Target: YopX-like protein, from unclassified Caudoviricetes (the sequence may be one domain of it): MRQTEFRGWCDRDDEWRYGYYVTDGKVHEIMTHIEDCVMYASQVDIESIGQFTAVLDKDGTKIFEGDKVESYHFTDTKGKHHFINHIVTWSDKFNGWFMQGEYDTTGEDGSIQLWVYMRTNRHSAKVVGNIHQ
Starting binder, an 89-residue minibinder: MPTYSEELEDAEEILREVFGDDDEAVEQVLDYLRAFAAAVKPGDSTSEIIAELIRYLEDDLGLSPRKIETVLSIFRLMYLFLLNMNLNN

Structure prediction before any mutation:
């Protein structure tokens, strides 16, 4: 079954809300299912709204639009492991999710398709934050 | 932790999934990635390298934009790995 889920930051309660995105163009809400037959609508910041990518990280955490994902990069000559971060972004051009390197800002060519990224990084990829805090 | 050989194995799997029965295209792309790995040096221009790869994929191989973007994604992952190998030398 294909999952469709959104999140948004609720300033009033200082926390994320997860569920269905509803808007009339001016007010932006996340409708959360909290009990049998009960939905609760929360007003959220429009800039914080992000979609679930349908992909889970190594620990089973849902990867959302705007998430910061850490993955293994390399091991140095002293045996120390180094990690690198990517931001989950949407590409209108390709209608798909991409991983934008935090340190690689070459602009037009710095993105990696999420599904390709996960084929090599599934075992180390971990959500460590997001662009909204 | 993966090695360059393991990264190439992952790349081959992805390419075969995308290109299907077109074994020649898969091998041509893999040969390009191997040749690049042997030639890459610190200080090389990333944008020029990407531009040359796009020209090869589009002009020489005639790949569709979607296939080109998949190859670019593979290349960017491998390029990050290759830079790390050079730093460890």
């Amino acid at each position: 079954m294909r999952q469709t889920e959104f999140r948004g930051w609720c300033d009033r309660d200082d926390e994320w809300r997860y569920g269905y995105y509803v808007t009339d163009g001016k007010v932006h809400e996340i409708m959360t299912h909290i009990e049998d037959c009960v939905m609760y609508a929360s007003q959220v910041d429009i800039e914080s709204i992000g979609q679930f990518t349908a992909v889970l990280d190594k620990d089973g955490t849902k990867i959302f639009e705007g998430d910061k994902v850490e993955s293994y990069h390399f091991t140095d000559t002293k045996g120390k492991h180094h990690f690198i971060n990517h931001i989950v972004t949407w590409s209108d051009k390709f209608n798909g999710w991409f991983m934008q390197g935090e340190y690689d800002t070459t602009g037009e060519d710095g993105s990696i398709q999420l599904w390709v990224y996960m084929r090599t990084n599934r075992h180390s990829a971990k959500v460590v934050g997001n662009i909204h805090q | 932790m993966p090695t360059y050989s393991e990264e190439l194995e992952d790349a081959e799997e992805i390419l075969r999934e995308v290109f299907g029965d077109d074994d020649e295209a898969v091998e041509q792309v893999l040969d390009y990635l191997r040749a690049f790995a042997a030639a890459v040096k610190p200080g090389d221009s990333t944008s020029e390298i990407i531009a040359e790869l796009i020209r090869y994929l589009e002009d020489d191989l005639g790949l569709s934009p979607r296939k080109i973007e998949t190859v670019l994604s593979i290349f960017r992952l491998m390029y990050l790995f290759l830079l790390n190998m050079n730093l460890n030398n």

All structures and binding changes here are computed by a structure prediction model; nothing is measured in the lab.

## Trial 1: p.Thr70Ser

This swap is in helix 4 of the binder. In the parent, here the starting design, Thr70 hydrogen-bonds to the target's Gln113 and packs against its Trp115.

Honestly, the p.Thr70Ser mutant looks like a large step backward in predicted binding. The model finds no pose it trusts, so there are no new contacts to read. Serine keeps the hydroxyl and loses only a methyl group, and the contacts don't explain so big a drop. The parent stays.

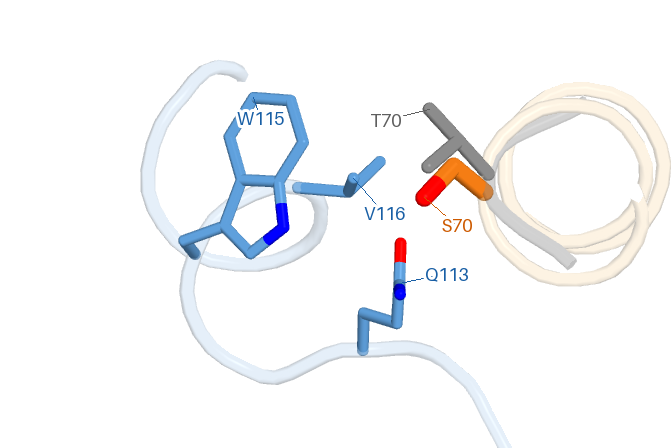
Close-up of p.Thr70Ser laid onto the earlier design's pose, with the old side chain gray, the new one orange and target residues Gln113, Trp115 and Val116 blue. Each close-up shows one of several predicted models, with close polar atoms joined by dashes; the discussion ignores those that don't recur across predictions.

## Trial 2: p.Glu17Ser

Glu17 is in helix 1 of the binder, where it forms a salt bridge with the target's Arg119. Serine is smaller and uncharged.

With p.Glu17Ser in place, predicted binding to the target is far weaker than for the parent. Again no reliable pose comes out, so the serine's own contacts are unknown. The likely reason is the lost negative charge opposite Arg119. The parent is unchanged.

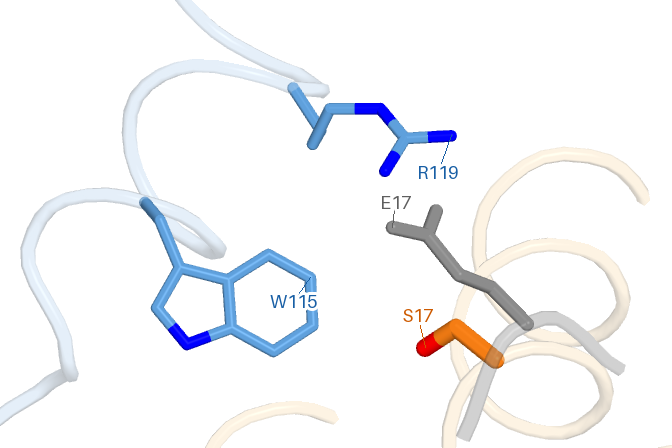
Close-up of p.Glu17Ser laid onto the earlier design's pose, with target residues Trp115 and Arg119.

## Trial 3: p.Ser73Thr

Ser73 is in the middle of helix 4. It packs against the target's Ile112 and Val116, and its side chain hydrogen-bonds to the backbone of Gln113. Threonine keeps the hydroxyl and adds a methyl.

The predicted outcome of p.Ser73Thr is a large loss of binding to the target. The model can't place this variant with confidence either. Perhaps the extra methyl is too much bulk for a tight spot, though without a pose that is only a guess. The swap is dropped.

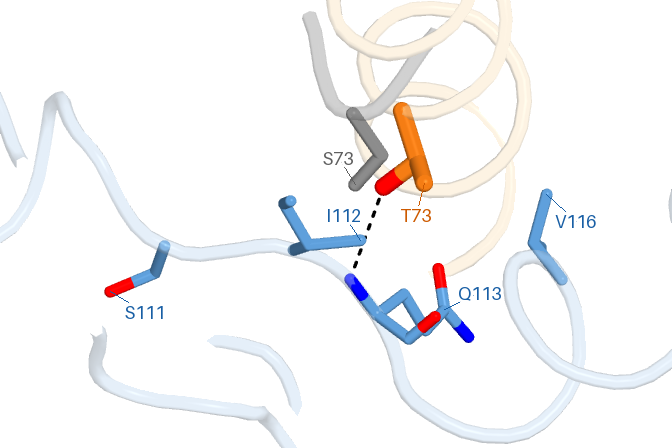
Close-up of p.Ser73Thr, with target residues Ser111, Ile112, Gln113 and Val116.

## Trial 4: p.Glu17Ala/p.Val18Ser/p.Ile50Thr

Three swaps go in together. In helix 1, Glu17 holds its salt bridge with the target's Arg119 and Val18 packs on Trp115. In helix 3, Ile50 packs on Asp109.

Honestly, the triple mutant looks like a big step backward, as far as the prediction goes. No dependable interface is left to inspect. The set removes one charge and two greasy side chains, and a loss of the charge facing Arg119 would fit the result. The three swaps can't be separated here, so none takes the blame alone. The parent stays as it was.

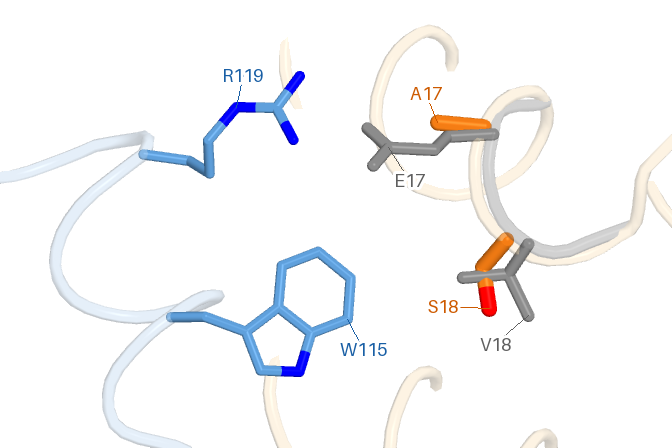
Close-up of p.Glu17Ala and p.Val18Ser laid onto the earlier design's pose, with target residues Trp115 and Arg119.

## Trial 5: p.Asp10Ala

Asp10 is near the start of helix 1, at the edge of the interface, with only marginal contact to the target's Arg119 and Thr120.

With p.Asp10Ala in place, predicted binding is weaker than for the parent. Ala10 sits just as marginally near the same two residues. Elsewhere, the binder's Glu13 picks up a salt bridge with Arg119, while Val18 loses Trp115, Arg76 loses Gly110 and Asn88 loses its hydrogen bond to the backbone of Thr75. One plausible reason is that a negative charge near Arg119 is gone. The parent carries on.

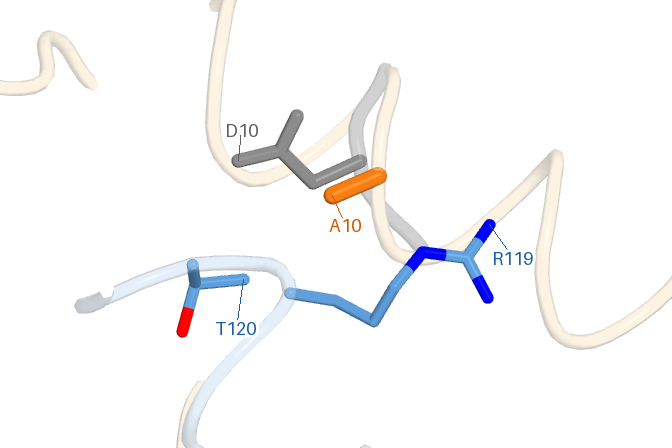
Close-up of p.Asp10Ala, with target residues Arg119 and Thr120.

## Trial 6: p.Ser73Glu

Back to Ser73, which touches the target's Ile112 and Val116 and hydrogen-bonds to the Gln113 backbone. Glutamate is longer and negatively charged.

The predicted outcome of p.Ser73Glu is a loss of binding to the target. Glu73 does reach Gln113, bonding to both its backbone and its side chain, and it keeps Ile112. But it gives up Val116, and the binder's Glu69 lets go of Phe98 and Gln113. Likely a long, charged side chain suits this partly nonpolar spot poorly, even with an added hydrogen bond. The swap isn't kept.

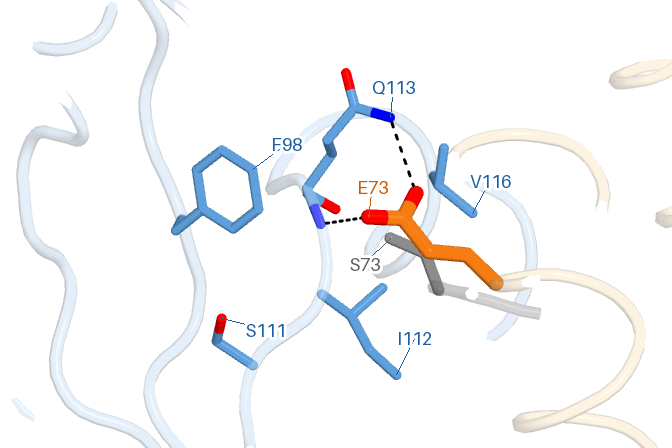
Close-up of p.Ser73Glu, with target residues Phe98, Ser111, Ile112, Gln113 and Val116.

## Trial 7: p.Arg76Asn

Arg76, one turn further along helix 4, hydrogen-bonds to the backbone of the target's Asp109 and Ser111 and packs along the stretch from Asp109 to Ile112.

Honestly, the p.Arg76Asn mutant looks like a step backward in the prediction. Asn76 keeps both backbone hydrogen bonds, but its packing shrinks to Gly110 and Ile112. The shorter side chain also lacks arginine's positive charge, which probably matters beside Asp109. The parent keeps its arginine.

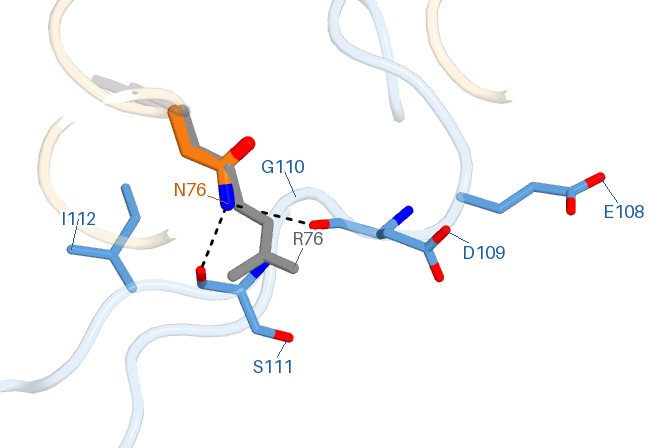
Close-up of p.Arg76Asn, with target residues including Asp109, Gly110, Ser111 and Ile112.

## Trial 8: p.Pro2Lys

Pro2 is in the loop at the binder's N-terminus and packs on the target's Tyr72.

With p.Pro2Lys in place, predicted binding is about the same as for the parent. Lys2 leaves Tyr72 and has only a faint contact with Thr120. Other binder residues shift: Phe36 and Tyr79 gain threonine contacts and Arg66 a backbone hydrogen bond to Gln113, while Val18 loses Trp115 and Arg76 loses its packing on Asp109. These gains and losses may simply offset each other. With no clear gain, the proline stays.

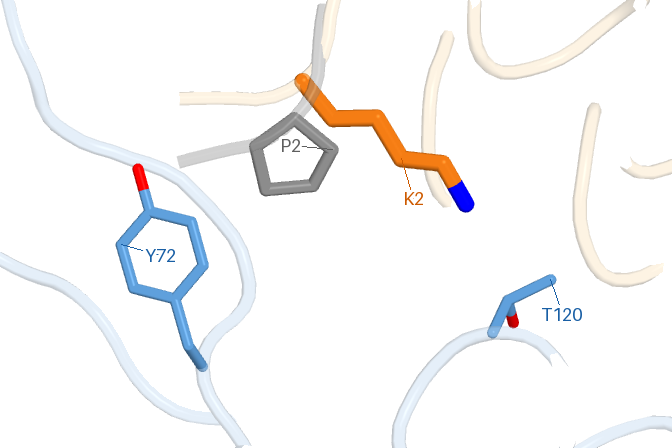
Close-up of p.Pro2Lys, with target residues Tyr72 and Thr120.

## Trial 9: p.Ile74Leu/p.Arg76Tyr/p.Asn88His

All three swaps are in helix 4. Ile74 has slight contact with the target's Val116. Arg76 makes the backbone hydrogen bonds and packing described above. Asn88 packs on Phe74 and Asp76 and hydrogen-bonds to the backbone of Thr75.

The predicted outcome of this triple variant is a large loss of binding to the target. No trustworthy pose shows what the new side chains do. Losing the positive charge at position 76 is a reasonable suspect, but the trial doesn't isolate it. The parent is still the starting design.

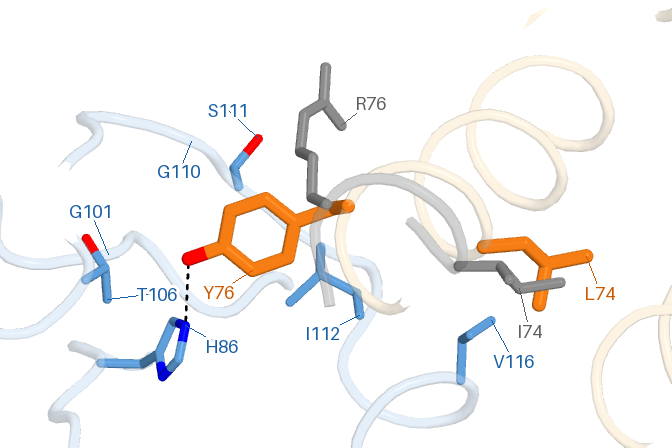
Close-up of p.Arg76Tyr and p.Ile74Leu, with target residues including Gly110, Ser111, Ile112 and Val116.

## Trial 10: p.Arg66Tyr

Arg66 is near the start of helix 4 and only grazes the target's Phe94. Tyrosine swaps a charged chain for an aromatic ring with a hydroxyl.

Honestly, the p.Arg66Tyr mutant looks like an improvement, by prediction. Tyr66 now hydrogen-bonds to Trp115. This comes despite losses elsewhere: Arg76 drops its contacts with Asp109, and Asn88 its bond to the Thr75 backbone. An uncharged side chain may simply suit this spot near Phe94 better than arginine. The swap is carried forward, and this variant is the new parent.

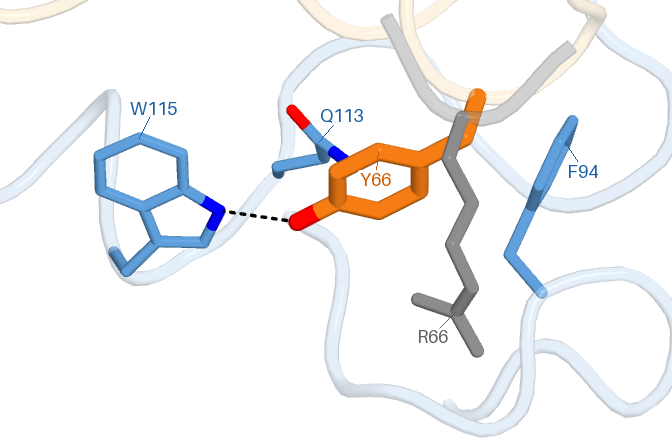
Close-up of p.Arg66Tyr, with target residues Phe94, Gln113 and Trp115.

## Trial 11: p.Asn84Gly

Asn84 is toward the end of helix 4, hydrogen-bonding to the target's His73 and packing on Phe74. Glycine has no side chain to do either.

With p.Asn84Gly in place, predicted binding is stronger than for the parent. Gly84 bonds to His73 through its own backbone instead. Further up the helix, Tyr66 and Thr70 both gain backbone hydrogen bonds to Gln113, though Val18 loses Trp115 and Glu69 loses Phe98 and Gln113. Removing the side chain may let the helix settle closer. Gly84 joins Tyr66 in the new parent.

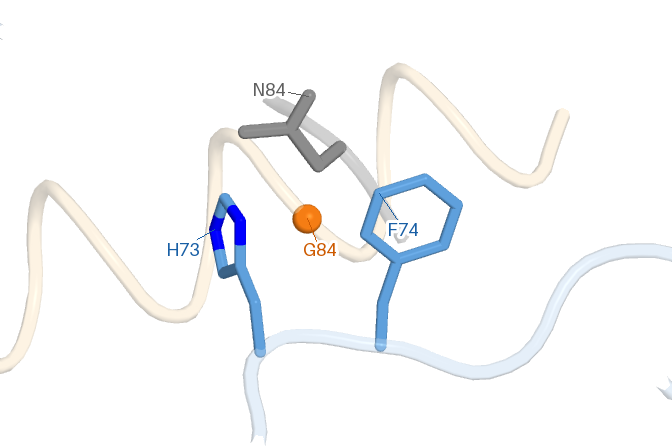
Close-up of p.Asn84Gly, with target residues His73 and Phe74.

## Trial 12: p.Tyr66Gln

Tyr66 now packs on the target's Phe94 and Gln113, with a backbone hydrogen bond to Gln113 and another bond to Trp115. Glutamine is polar and uncharged, but has no ring.

The predicted outcome of p.Tyr66Gln is no real change in binding to the target. Gln66 makes only faint contact with Phe94 and Gln113, while the binder's Glu69 regains Phe98 and Gln113. That recovery may make up for the lost ring. The parent keeps Tyr66.

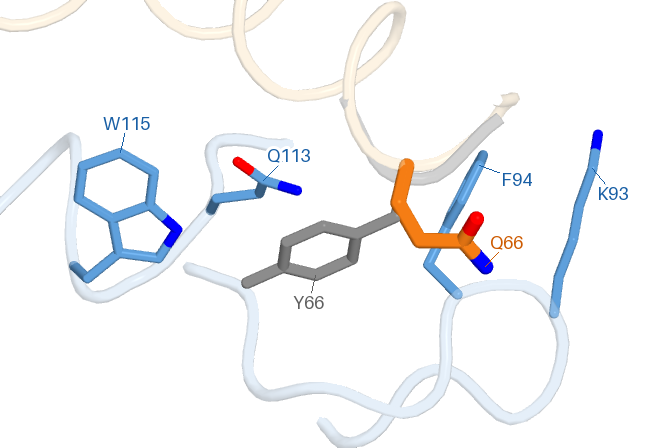
Close-up of p.Tyr66Gln, with target residues Lys93, Phe94, Gln113 and Trp115.

## Trial 13: p.Glu17Gln/p.Leu77Arg/p.Asn88Thr

Glu17 holds the salt bridge with the target's Arg119. Leu77, in helix 4, packs on Ile112 and Val116. Asn88 packs on Phe74 and Asp76 and hydrogen-bonds to the backbone of Thr77.

Honestly, this triple mutant looks like a large step backward in the computed ranking. The model commits to no pose. Putting a charge against nonpolar Ile112 and Val116 is a likely problem, as is neutralizing Glu17, but the swaps arrive together. The parent is unchanged.

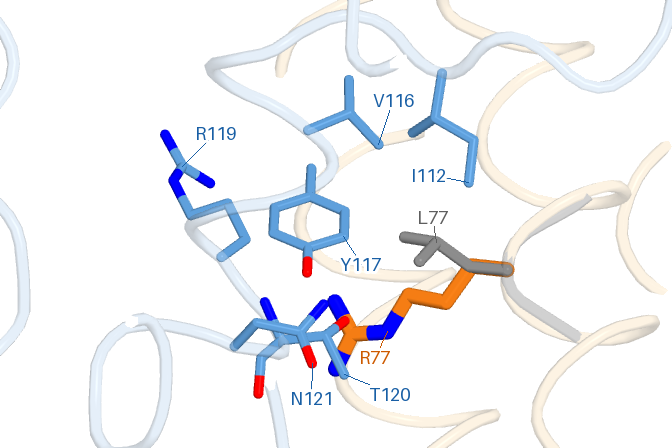
Close-up of p.Leu77Arg laid onto the earlier design's pose, with target residues including Ile112, Val116 and Arg119.

## Trial 14: p.Thr70Ser/p.Arg76Lys/p.Tyr79Arg

Three more helix 4 swaps. Thr70 bonds to the target's Gln113 through backbone and side chain and packs on Trp115. Arg76 bonds to the backbone of Asp109 and Ser111 and packs on Ile112. Tyr79 packs on Thr106.

With all three in place, predicted binding is stronger than for the parent. Ser70 keeps both bonds to Gln113 but leaves Trp115, which Glu17 and Val18 now pack on. Lys76 keeps the Ser111 bond and Ile112, Arg79 has no steady contact, and Glu69 regains Phe98. Lysine does preserve the positive charge at 76, but no single swap can claim the gain. Thr70Ser alone fares badly in the starting design, so its effect seems to depend on its surroundings. All three are carried forward.

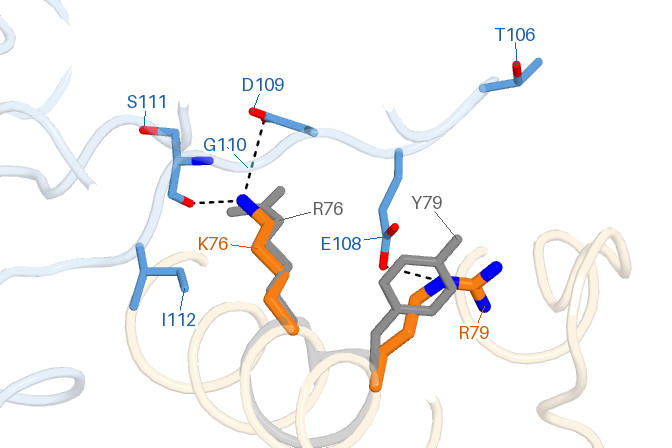
Close-up of p.Arg76Lys and p.Tyr79Arg, with target residues including Thr106, Asp109, Ser111 and Ile112.

## Trial 15: p.Leu87Met

Leu87, near the end of helix 4, packs on the target's Phe74.

The predicted outcome of p.Leu87Met is no real change in binding to the target. Met87 packs on Phe74 too, and Lys76 adds a contact with Gly110. One flexible nonpolar side chain probably stands in for another. The parent keeps leucine.

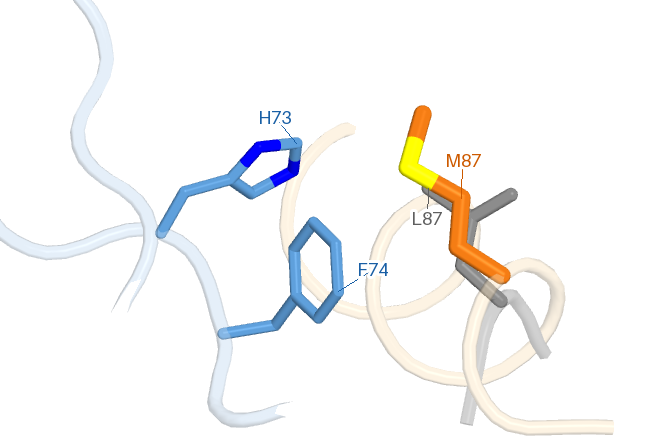
Close-up of p.Leu87Met, with target residues His73 and Phe74.

## Trial 16: p.Leu77Glu/p.Arg79Tyr/p.Leu87Tyr

Leu77 packs on the target's Ile112 and Val116, Arg79 touches nothing steadily, and Leu87 packs on Phe74.

Honestly, this variant looks like a large step backward, again by prediction. No convincing pose emerges. A negative charge facing Ile112 and Val116 is the likeliest trouble, though the other two swaps can't be ruled out. The parent stays.

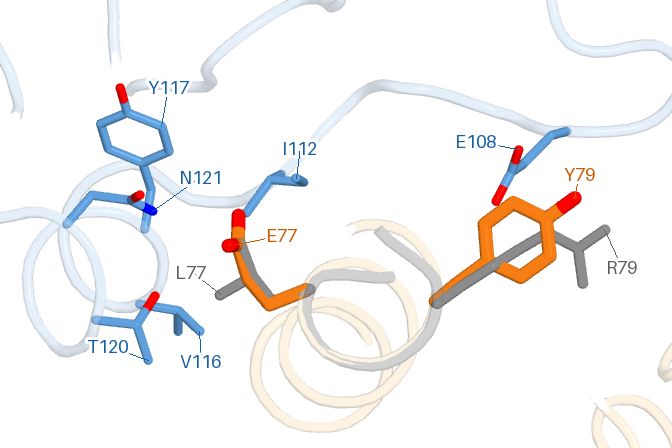
Close-up of p.Leu77Glu and p.Arg79Tyr laid onto the earlier design's pose, with target residues including Ile112, Val116 and Tyr117.

## Trial 17: p.Ile74Val

Ile74 lies in helix 4 with slight contact to the target's Val116. Valine is a little smaller and just as nonpolar.

With p.Ile74Val in place, predicted binding is about the same as for the parent. Val74 touches Val116 just as lightly, and Pro2 loses Tyr72. So small a change at a marginal contact probably has little to act on. Isoleucine stays.

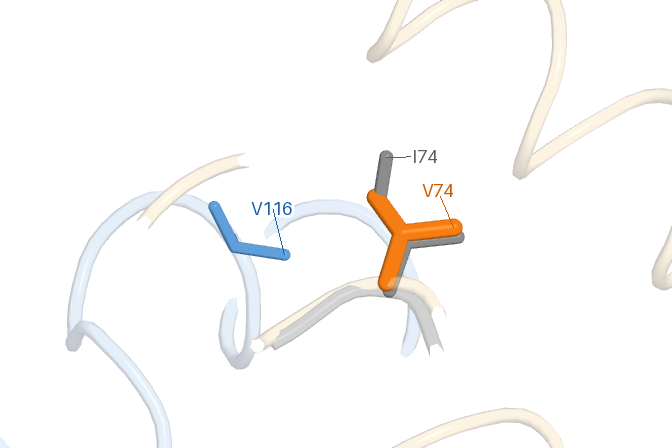
Close-up of p.Ile74Val, with target residue Val116.

## Final design and what the target wants

The best design is the parent from trial 14, carrying p.Arg66Tyr/p.Thr70Ser/p.Arg76Lys/p.Tyr79Arg/p.Asn84Gly. Its predicted binding is far stronger than the starting design's; whether it binds in reality is unknown.

Final binder: MPTYSEELEDAEEILREVFGDDDEAVEQVLDYLRAFAAAVKPGDSTSEIIAELIRYLEDDLGLSPYKIESVLSIFKLMRLFLLGMNLNN

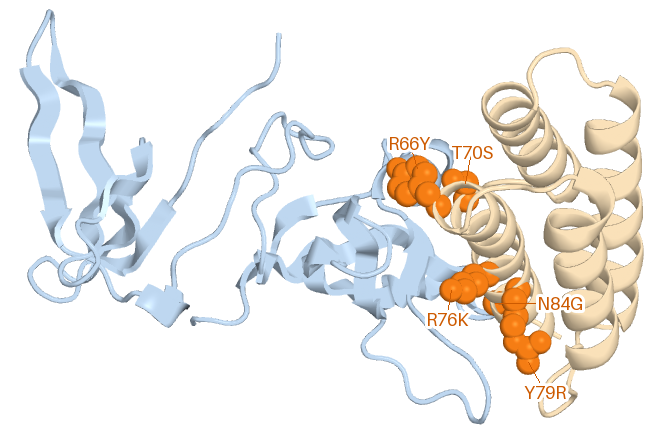
The whole final complex, target pale blue and binder pale orange, with the side chains that differ from the start as orange spheres.

The predictions favor a binder whose helix 4 runs along the target's Gln113, Ile112 and Val116 while helix 1 covers Trp115 and Arg119. Position 17 wants an acid facing Arg119: serine alone does badly, and alanine and glutamine appear only in failing groups. Position 73 wants a small serine, since both threonine and glutamate lose ground. Position 77 wants a nonpolar side chain against Ile112 and Val116; arginine and glutamate both sit in groups that fail, so the case is strong but not isolated.

Position 76 favors a long, positively charged side chain: asparagine weakens binding, and lysine is accepted as part of a group. Position 66 does better with uncharged tyrosine than with arginine, and glutamine does about as well as tyrosine. Position 84 favors glycine over asparagine. Position 70 needs care, because serine hurts alone but is accepted alongside other changes. At the edges, methionine at 87 and valine at 74 change little.

What to avoid, then, is losing the acid at 17, adding bulk at 73 or placing charge at 77.